# A nanobody against the Fusobacterium protease Prp

## The starting design

The target was the ribosomal processing cysteine protease Prp from Fusobacterium. Every structure here was modelled, and each effect on binding came from a computed interface score rather than a measurement.

Target sequence: MTKVEIFRKNGNIIGYKASGHSGYSEQESDIICSAISTSLQMTLIGIQEVLKLKVDFKINDGFLDVDLKNISQTKLTQTNILTEAMAIFLKELTKQYPKYIRLVEKEDK

Starting nanobody: QLQLVESGGGLVQAGGSMRLSCAASRNVFGLILGWHRQAPGKQRELVAKIWYKYPEYADSVKGRFTISRDNTKNTVYLQMNSLKVEDTAVYYCAATDWERGRTYWGQGTQVTVSS

This is the structural model for those sequences.
């Protein structure tokens, strides 16, 4: 099961984390893990390469951490397009595949 | 599965340079590629890693080593400059699927830095 945490402040997404490993080696779990990974990585690539924003992030075995706390309010309007699209997609995956993904939204300071 | 084959190791004088290469048997886009090293009697340690085009380095090698990748060749490189005797180790190529928590390792290549 992959846990995805989305951090919000005043309605903006100011970061997201993914953690955990699927213990499942079945073909369905591999497809869902790929969908989760692609959505998270594509969002980060979009912020860095399309919006040209330097974003603090960490990616290691079993986790991804993207930190947008230092992004200005004006630029958060732009990053929200990408991060909200990602959030909508992951919410749908959570409804259809609750064995493989848990989505948690948190208010951050 | 994924096979990794290192090349380019050997003997070099202190202050010299060496380039390591690691060829992957299939597409590695989306994976974290990296180099680790293990000196005699020590634990294996991260030297450098790269995700997409964003590298990260151990403090002991910053400014001296450069990791790069060529996704069209499924190859990762480690350029090692200003080599020191303490860089002597077996160097291992690694590819990590961070979502699945799976790391693939090469066989290792010896790098020996003589004074």
């Amino acid at each position: 099961m992959t846990k995805v945490e989305i951090f919000r402040k005043n309605g903006n997404i100011i970061g997201y984390k993914a953690s955990g490993h699927s213990g499942y080696s079945e073909q369905e779990s591999d497809i869902i893990c790929s969908a989760i990974s692609t959505s998270l990585q594509m969002t980060l690539i979009g912020i860095q390469e399309v919006l040209k924003l330097k974003v603090d992030f960490k990616i290691n075995d079993g986790f991804l951490d993207v930190d947008l706390k230092n992004i200005s309010q004006t630029k958060l309007t732009q990053t929200n397009i990408l991060t909200e699209a990602m959030a909508i997609f992951l919410k749908e995956l959570t409804k259809q595949y609750p064995k493989y993904i848990r989505l948690v939204e948190k208010e951050d300071k | 599965q994924l096979q990794l084959v290192e090349s380019g190791g050997g003997l070099v004088q202190a202050g010299g340079s060496m380039r390591l290469s690691c060829a992957a048997s299939r597409n590695v886009f989306g994976l974290i590629l990296g180099w680790h090293r293990q000196a005699p009697g020590k634990q294996r340690e991260l030297v450098a890693k790269i995700w997409y085009k964003y590298p990260e380095y151990a403090d002991s090698v910053k400014g001296r080593f450069t990791i790069s990748r060529d996704n069209t060749k499924n190859t990762v490189y480690l350029q090692m400059n200003s080599l020191k005797v303490e860089d002597t180790a077996v160097y291992y190529c690694a590819a990590t699927d961070w979502e699945r928590g799976r790391t693939y390792w090469g066989q290792g290549t010896q790098v020996t830095v003589s004074s």

Residues are numbered sequentially along each chain, not by an antibody scheme.

The nanobody sat on Prp mainly through its CDR2 and CDR3 loops. In CDR2, Trp51 lay against target Gln41, Leu44, Ile45, Phe57 and Ile59, while Tyr52, Lys53 and Tyr54 gathered around target Glu49. The binder's Lys49, with Ile32 from CDR1, met the target strand at Ile59 and Asn60.

In CDR3, Trp98 rested among target Ala18, Ser37, Gln41, Ile59, Phe63 and Leu64. Glu99 and Arg100 followed the target's helical stretch from Asp30 to Ser37, and the backbone of Gly101 hydrogen-bonded to target His21.

Each variant was compared with its parent sequence, the best design up to that point.

## Leu30, Asp99 and Ser100

Leucine in place of Gly30, aspartate in place of Glu99 and serine in place of Arg100 gave a variant far inferior by the score. It could not be placed reliably on the target. Serine cannot reproduce arginine's salt bridge to target Asp30, which may have contributed.

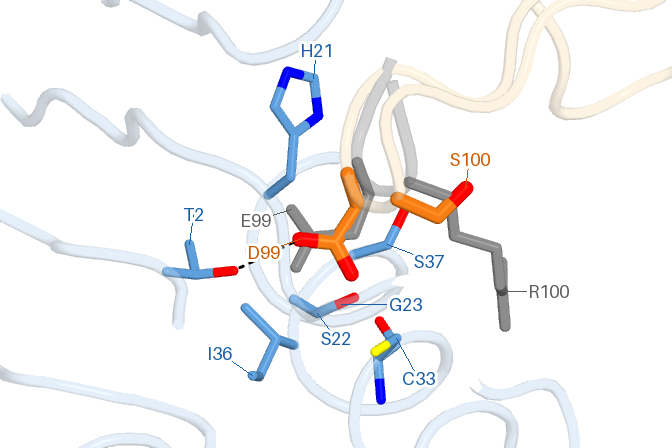
Asp99 and Ser100 near target Cys33 and Ser37, with old side chains gray, new ones orange and target residues blue. In every panel, a dashed line is a polar contact in that particular model; the discussion ignores those that don't recur across predictions.

## His53, Gln99 and Leu100

With histidine in place of Lys53, glutamine in place of Glu99 and leucine in place of Arg100, the nanobody was predicted to bind more weakly. His53 traded a salt bridge to target Glu49 for a hydrogen bond, and Leu100 lost the links to target Asp30, Cys33 and Ser34. New hydrogen bonds from Gln99 to target Ser22 and Ser37 apparently did not compensate.

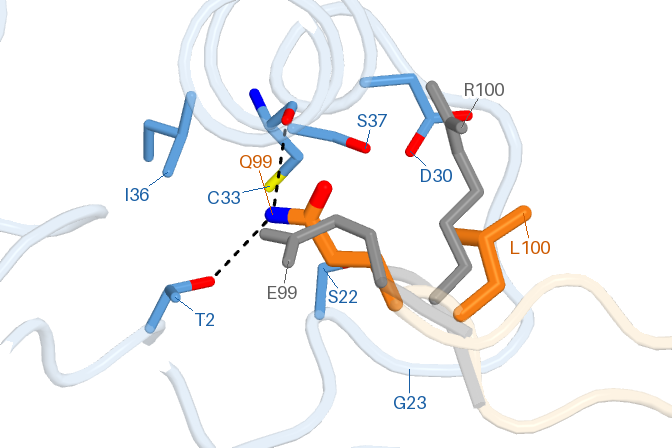
Gln99 and Leu100 with target Ser22, Asp30 and Ser37.

## Asn54 and Asp99

Asparagine in place of Tyr54 and aspartate in place of Glu99 left the score essentially unchanged, and the parent sequence was retained. Asn54 still touched target Phe57 but lost Gln48 and Glu49, the latter gaining a hydrogen bond from binder Tyr52 instead. Asp99 exchanged contact with target Cys33 for a hydrogen bond to Ser22. Gains and losses seemed to balance.

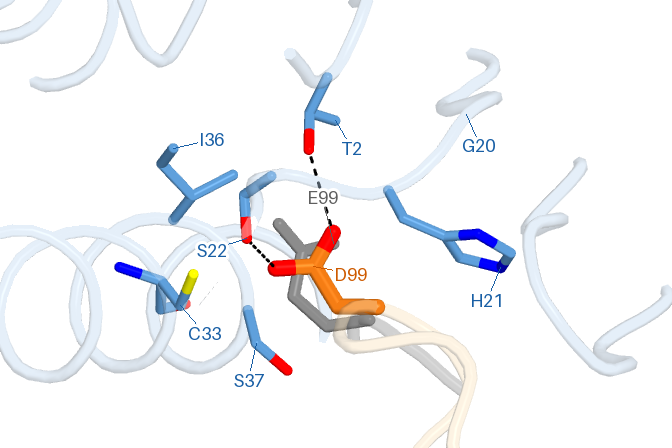
Asp99 with target Thr2, Ser22 and Ser37.

## Asn49 and Ile54

Asparagine in place of Lys49, with isoleucine in place of Tyr54, was far inferior by the score, and no dependable complex emerged. In the parent sequence, Lys49 had hydrogen-bonded to target Asn60 and the Ile59 backbone, and Tyr54 to target Glu49. Asparagine may have been too short to reach, and isoleucine has no hydroxyl.

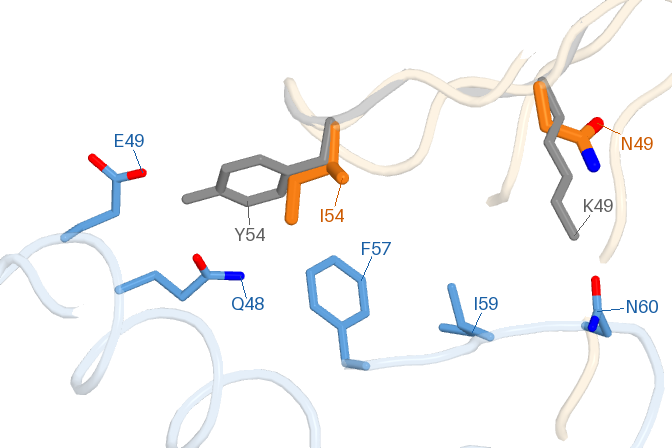
Asn49 and Ile54, laid onto the earlier design's pose, with target Glu49, Ile59 and Asn60.

## Lys30, Met32 and Ile51

A variant with lysine in place of Gly30, methionine in place of Ile32 and isoleucine in place of Trp51 was predicted to bind much more weakly. Its position on Prp was uncertain. One plausible cause was removal of the broad indole ring, which had covered a largely hydrophobic patch and hydrogen-bonded to target Gln41.

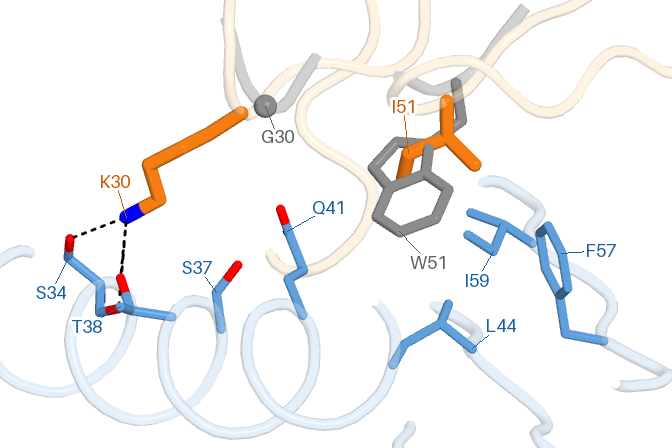
Ile51 and Lys30 with target Gln41, Leu44 and Phe57.

## Ser52 and Glu96

Serine in place of Tyr52 and glutamate in place of Thr96 proved inferior by the score. The small serine gave up tyrosine's contacts with target Ile45 and Glu49. Glu96 hydrogen-bonded to the backbone of target Asp61 but brought like charges together, probably at a cost. Binder Lys49 also lost its bond to the target's Ile59 backbone.

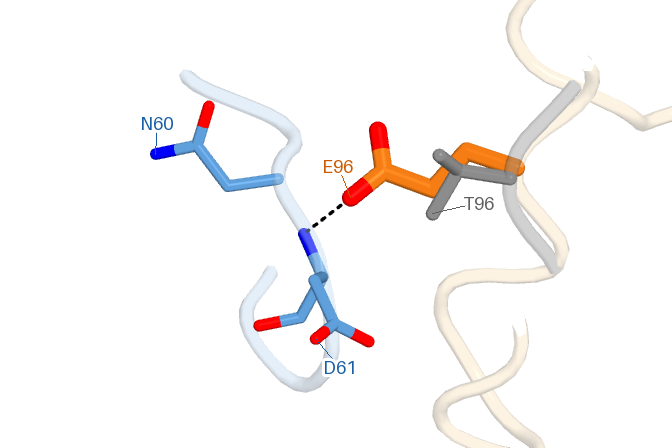
Glu96 with target Asn60 and Asp61.

## Arg49, Ile54 and Asn100

With arginine in place of Lys49, isoleucine in place of Tyr54 and asparagine in place of Arg100, predicted binding was much weaker. No trustworthy model was available to explain why. Position 49 stayed positive, but the groups that had bonded to the target's acidic Glu49 and Asp30 were gone.

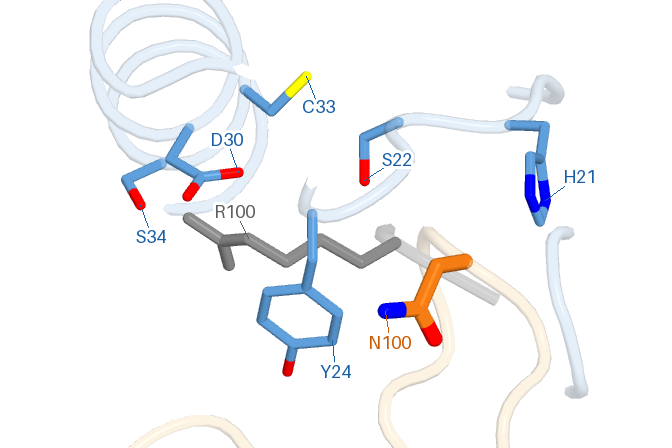
Asn100 with target Asp30, Cys33 and Ser34.

## Arg32, Ser52 and Phe54

Arginine in place of Ile32, serine in place of Tyr52 and phenylalanine in place of Tyr54 were together far inferior by the score. The binding geometry remained unresolved. A charge beside target Ile59, less cover for Ile45 and the missing hydroxyl near Glu49 were all possible causes.

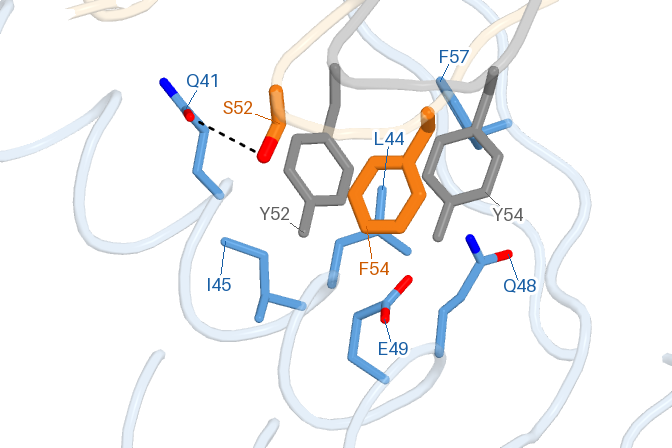
Phe54 and Ser52 with target Ile45, Glu49 and Phe57.

## Glu30, Leu32 and Pro99

The variant with glutamate in place of Gly30, leucine in place of Ile32 and proline in place of Glu99 was predicted to bind more tightly, and it became the parent sequence. Glu30 only grazed target Gln41, Leu32 kept target Ile59 but lost Asn60, and Pro99 retained only target Ser37. These sparser contacts did not explain the gain. Binder Trp98, however, acquired a hydrogen bond to target Gln41, and proline's restricted backbone may have steadied CDR3.

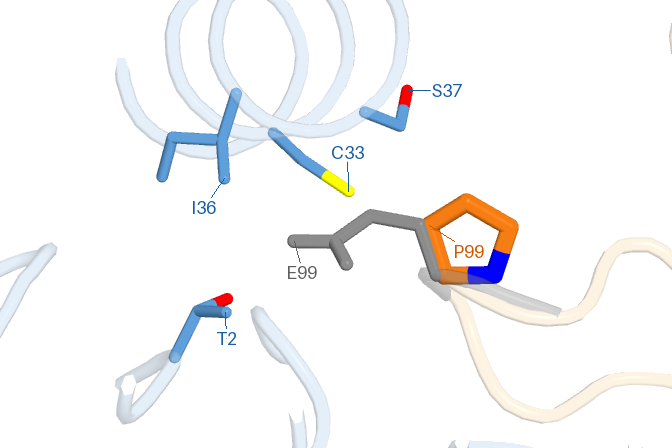
Pro99 with target Thr2, Cys33 and Ser37.

## Tyr49 and Tyr51

Tyrosine in place of both Lys49 and Trp51 was inferior to the new parent sequence by the score. Tyr49 leaned on target Ile59 without lysine's hydrogen bonds to the strand. Tyr51 preserved the bond to target Gln41, but its smaller ring no longer reached Leu44 or Ile45. Either loss could have mattered.

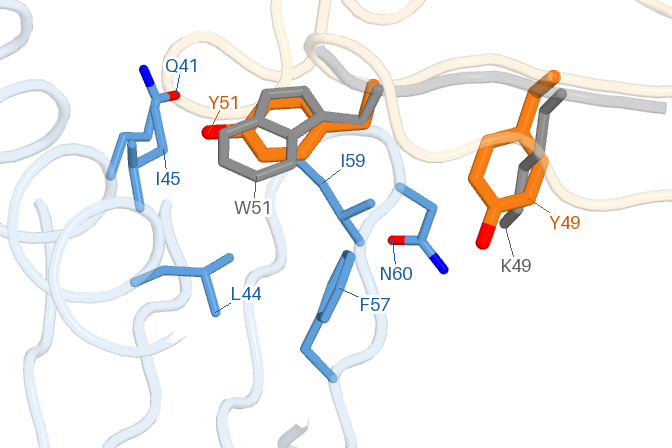
Tyr49 and Tyr51 with target Gln41, Leu44 and Ile59.

## Ala32 and Thr98

Alanine in place of Leu32 and threonine in place of Trp98 made predicted binding much weaker. Ala32 still touched target Ile59. Thr98 stayed against target Ala18, Phe63 and Leu64 but lost Ser37, Gln41 and Ile59, and binder Trp51 lost its hydrogen bond to target Gln41. New backbone hydrogen bonds seemed a poor substitute for the indole's bulk.

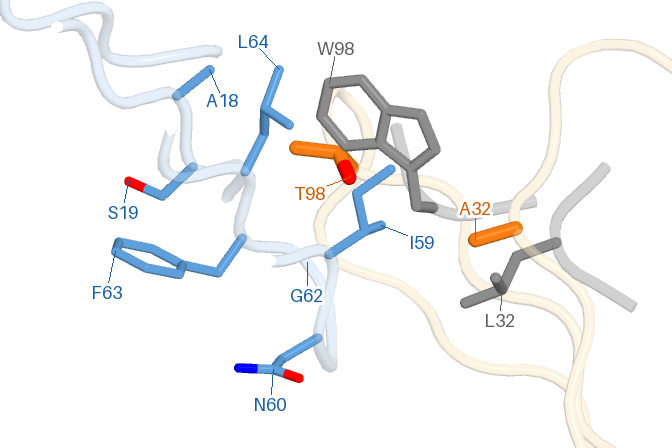
Thr98 and Ala32 with target Ala18, Ile59 and Leu64.

## Arg30, Asn52 and Glu102

Arginine in place of Glu30, asparagine in place of Tyr52 and glutamate in place of Arg102 yielded a variant far inferior by the score. Asn52 hydrogen-bonded to target Glu49 but left Ile45. Positions 30 and 102 made little contact before or after, yet Trp98 lost its hydrogen bonds to target Gln41 and Gly62, and Arg100 its bond to the target's Asp30 backbone. This suggested an indirect disturbance of CDR3.

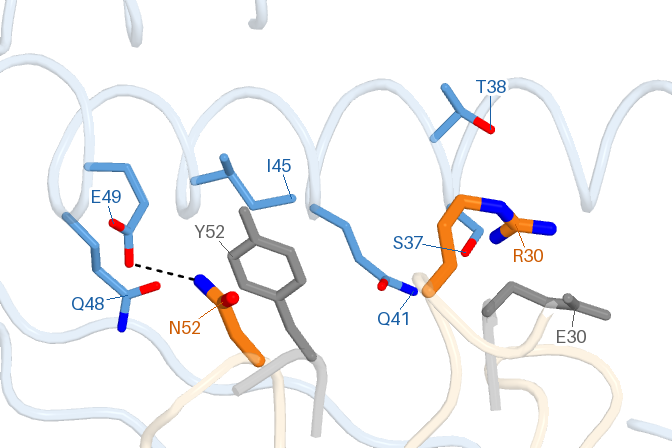
Asn52 and Arg30 with target Gln41, Ile45 and Glu49.

## His54, Leu99 and Thr100

With histidine in place of Tyr54, leucine in place of Pro99 and threonine in place of Arg100, the nanobody was predicted to bind far more weakly. His54 hydrogen-bonded to target Gln48 instead of Glu49, and Leu99 spread across target Thr2, Cys33, Ile36 and Ser37. Thr100, though, lost the polar links to target Asp30 and Ser34, which may have outweighed the added packing.

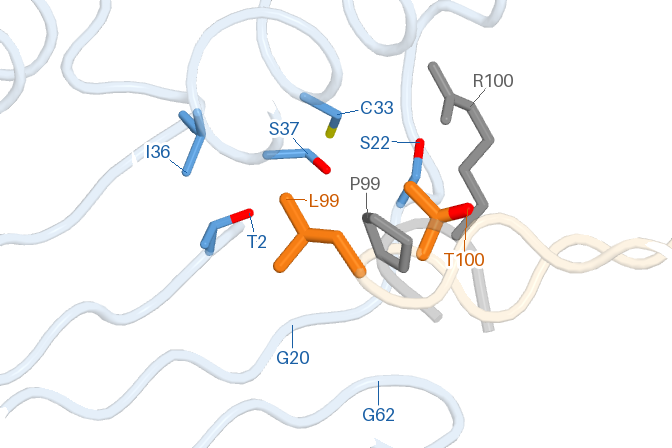
Leu99 and Thr100 with target Cys33, Ile36 and Ser37.

## Ile32, Leu99 and Ser100

Isoleucine in place of Leu32, leucine in place of Pro99 and serine in place of Arg100 were inferior by the score. Ile32 recovered target Asn60, Leu99 met target Cys33, and Trp98 shifted a hydrogen bond from target Gln41 to Ser37. Ser100 merely brushed target His21 and Gly23, again pointing to the missing salt bridge as a likely cost.

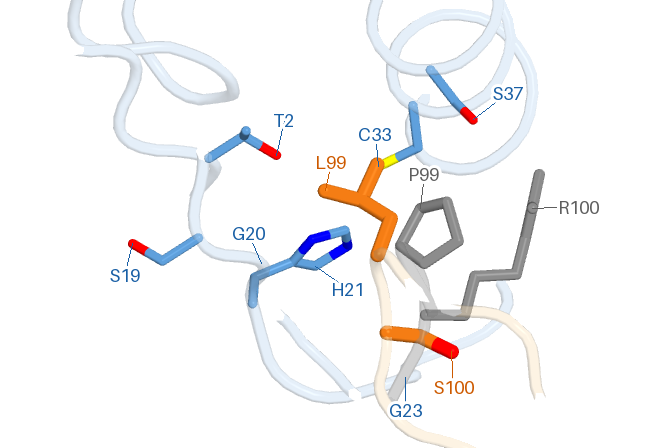
Leu99 and Ser100 with target His21, Gly23 and Cys33.

## Asn32 and Val51

Asparagine in place of Leu32 and valine in place of Trp51 led to much weaker predicted binding, with no convincing placement on Prp. Both original residues had lain against target Ile59. A polar amide and a small branched side chain were probably ill suited to covering that surface.

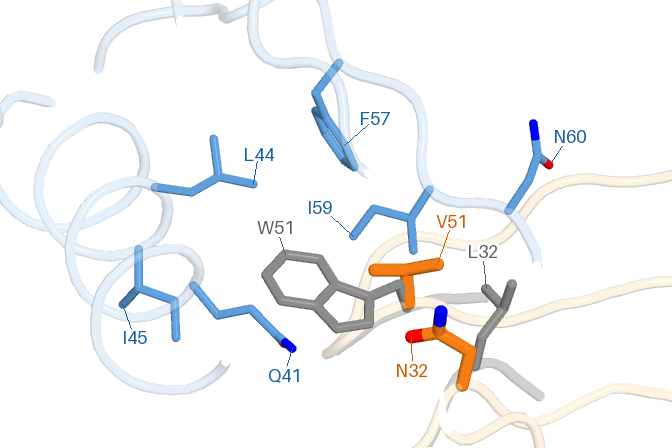
Val51 and Asn32 with target Leu44, Phe57 and Ile59.

## Val49 and Tyr51

Valine in place of Lys49, combined with tyrosine in place of Trp51, was inferior by the score. Val49 made no lasting contact, whereas Tyr51 kept all of tryptophan's target partners except Ile45. Tyrosine thus looked like a partial substitute, and losing lysine's hydrogen bonds may have accounted for some of the decline.

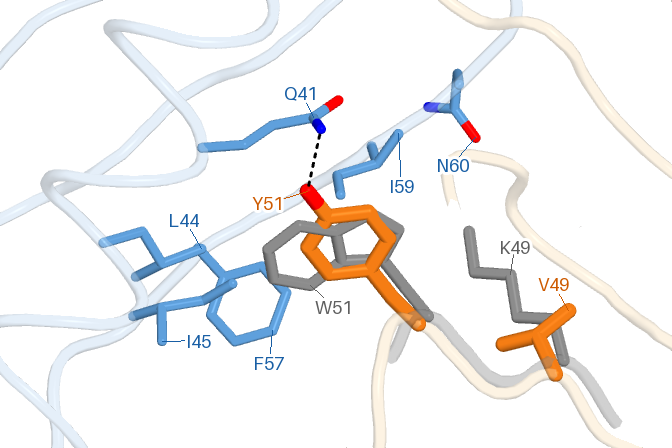
Tyr51 and Val49 with target Ile45, Ile59 and Asn60.

## Tyr30, Ile54 and Tyr98

A variant carrying tyrosine in place of Glu30, isoleucine in place of Tyr54 and tyrosine in place of Trp98 was far inferior by the score. The model was too uncertain to assign contacts. Tyrosine may have filled the Trp98 site poorly, although Ile54 had also appeared in earlier variants that could not be placed.

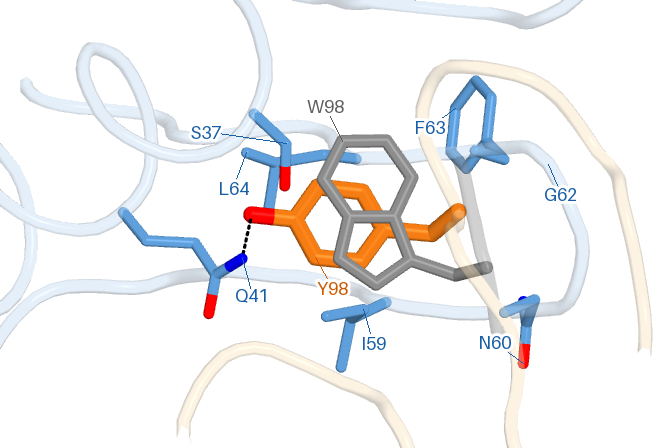
Tyr98 with target Gln41, Ile59 and Phe63.

## Ile32 and Arg101

Isoleucine in place of Leu32 and arginine in place of Gly101 were superior by the score, and both mutations were kept. Ile32 restored contact with target Asn60. In the parent sequence Gly101 had only skimmed the target; Arg101 lay against the target's loop residues Gly20, His21 and Gly62 and hydrogen-bonded to the Gly20 backbone. Glycines leave the backbone accessible, which probably suited a long hydrogen-bond donor.

Binder Pro99 also gained a backbone bond to target His21 and contact with Cys33. Together these gains apparently outweighed the losses at target Gln41, of a hydrogen bond from Trp51 and packing from Trp98.

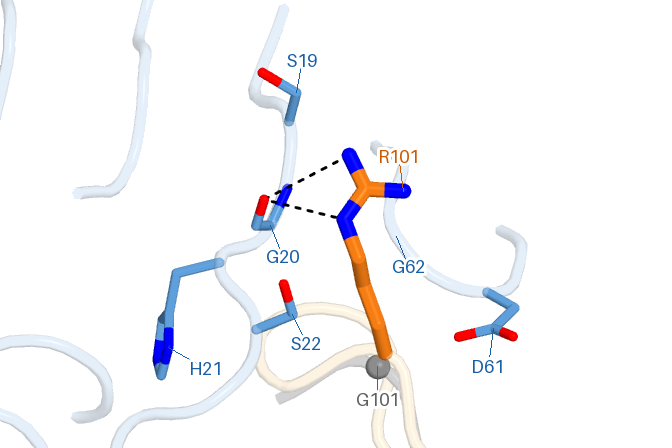
Arg101 with target Gly20, His21 and Gly62.

## The resulting design

This last variant was the best overall, predicted to bind far more tightly than the starting design through a confidently modelled interface. It carried Glu30, Pro99 and Arg101, position 32 having returned to isoleucine.

Final sequence: QLQLVESGGGLVQAGGSMRLSCAASRNVFELILGWHRQAPGKQRELVAKIWYKYPEYADSVKGRFTISRDNTKNTVYLQMNSLKVEDTAVYYCAATDWPRRRTYWGQGTQVTVSS

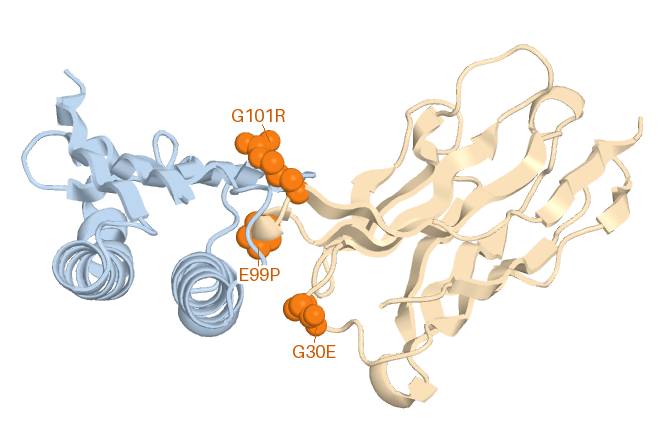
The whole final complex, with the target pale blue, the binder pale orange, and Glu30, Pro99 and Arg101 as orange spheres.

## What the predictions favored

No mutation was tested alone, so preferences at individual positions remain inferences. The predictions favored tryptophan at binder positions 51 and 98, covering the largely hydrophobic surface between the target's helical and strand residues. Around this core they favored an aliphatic residue at 32, tyrosine at 52 against target Ile45, and long, basic hydrogen-bond donors: Lys49 for the target strand, Arg100 for target Asp30 and Ser34, and Arg101 for the target's Gly20 backbone.

Binder position 99 accepted proline or aspartate, and 54 tolerated asparagine in one pairing. Glu30 was carried along with little direct contact.

The predictions disfavored combinations that shrank either tryptophan or Tyr52, replaced Lys49 or Arg100, put isoleucine at 54 or a polar residue at 32, or set an acidic side chain beside target Asp61.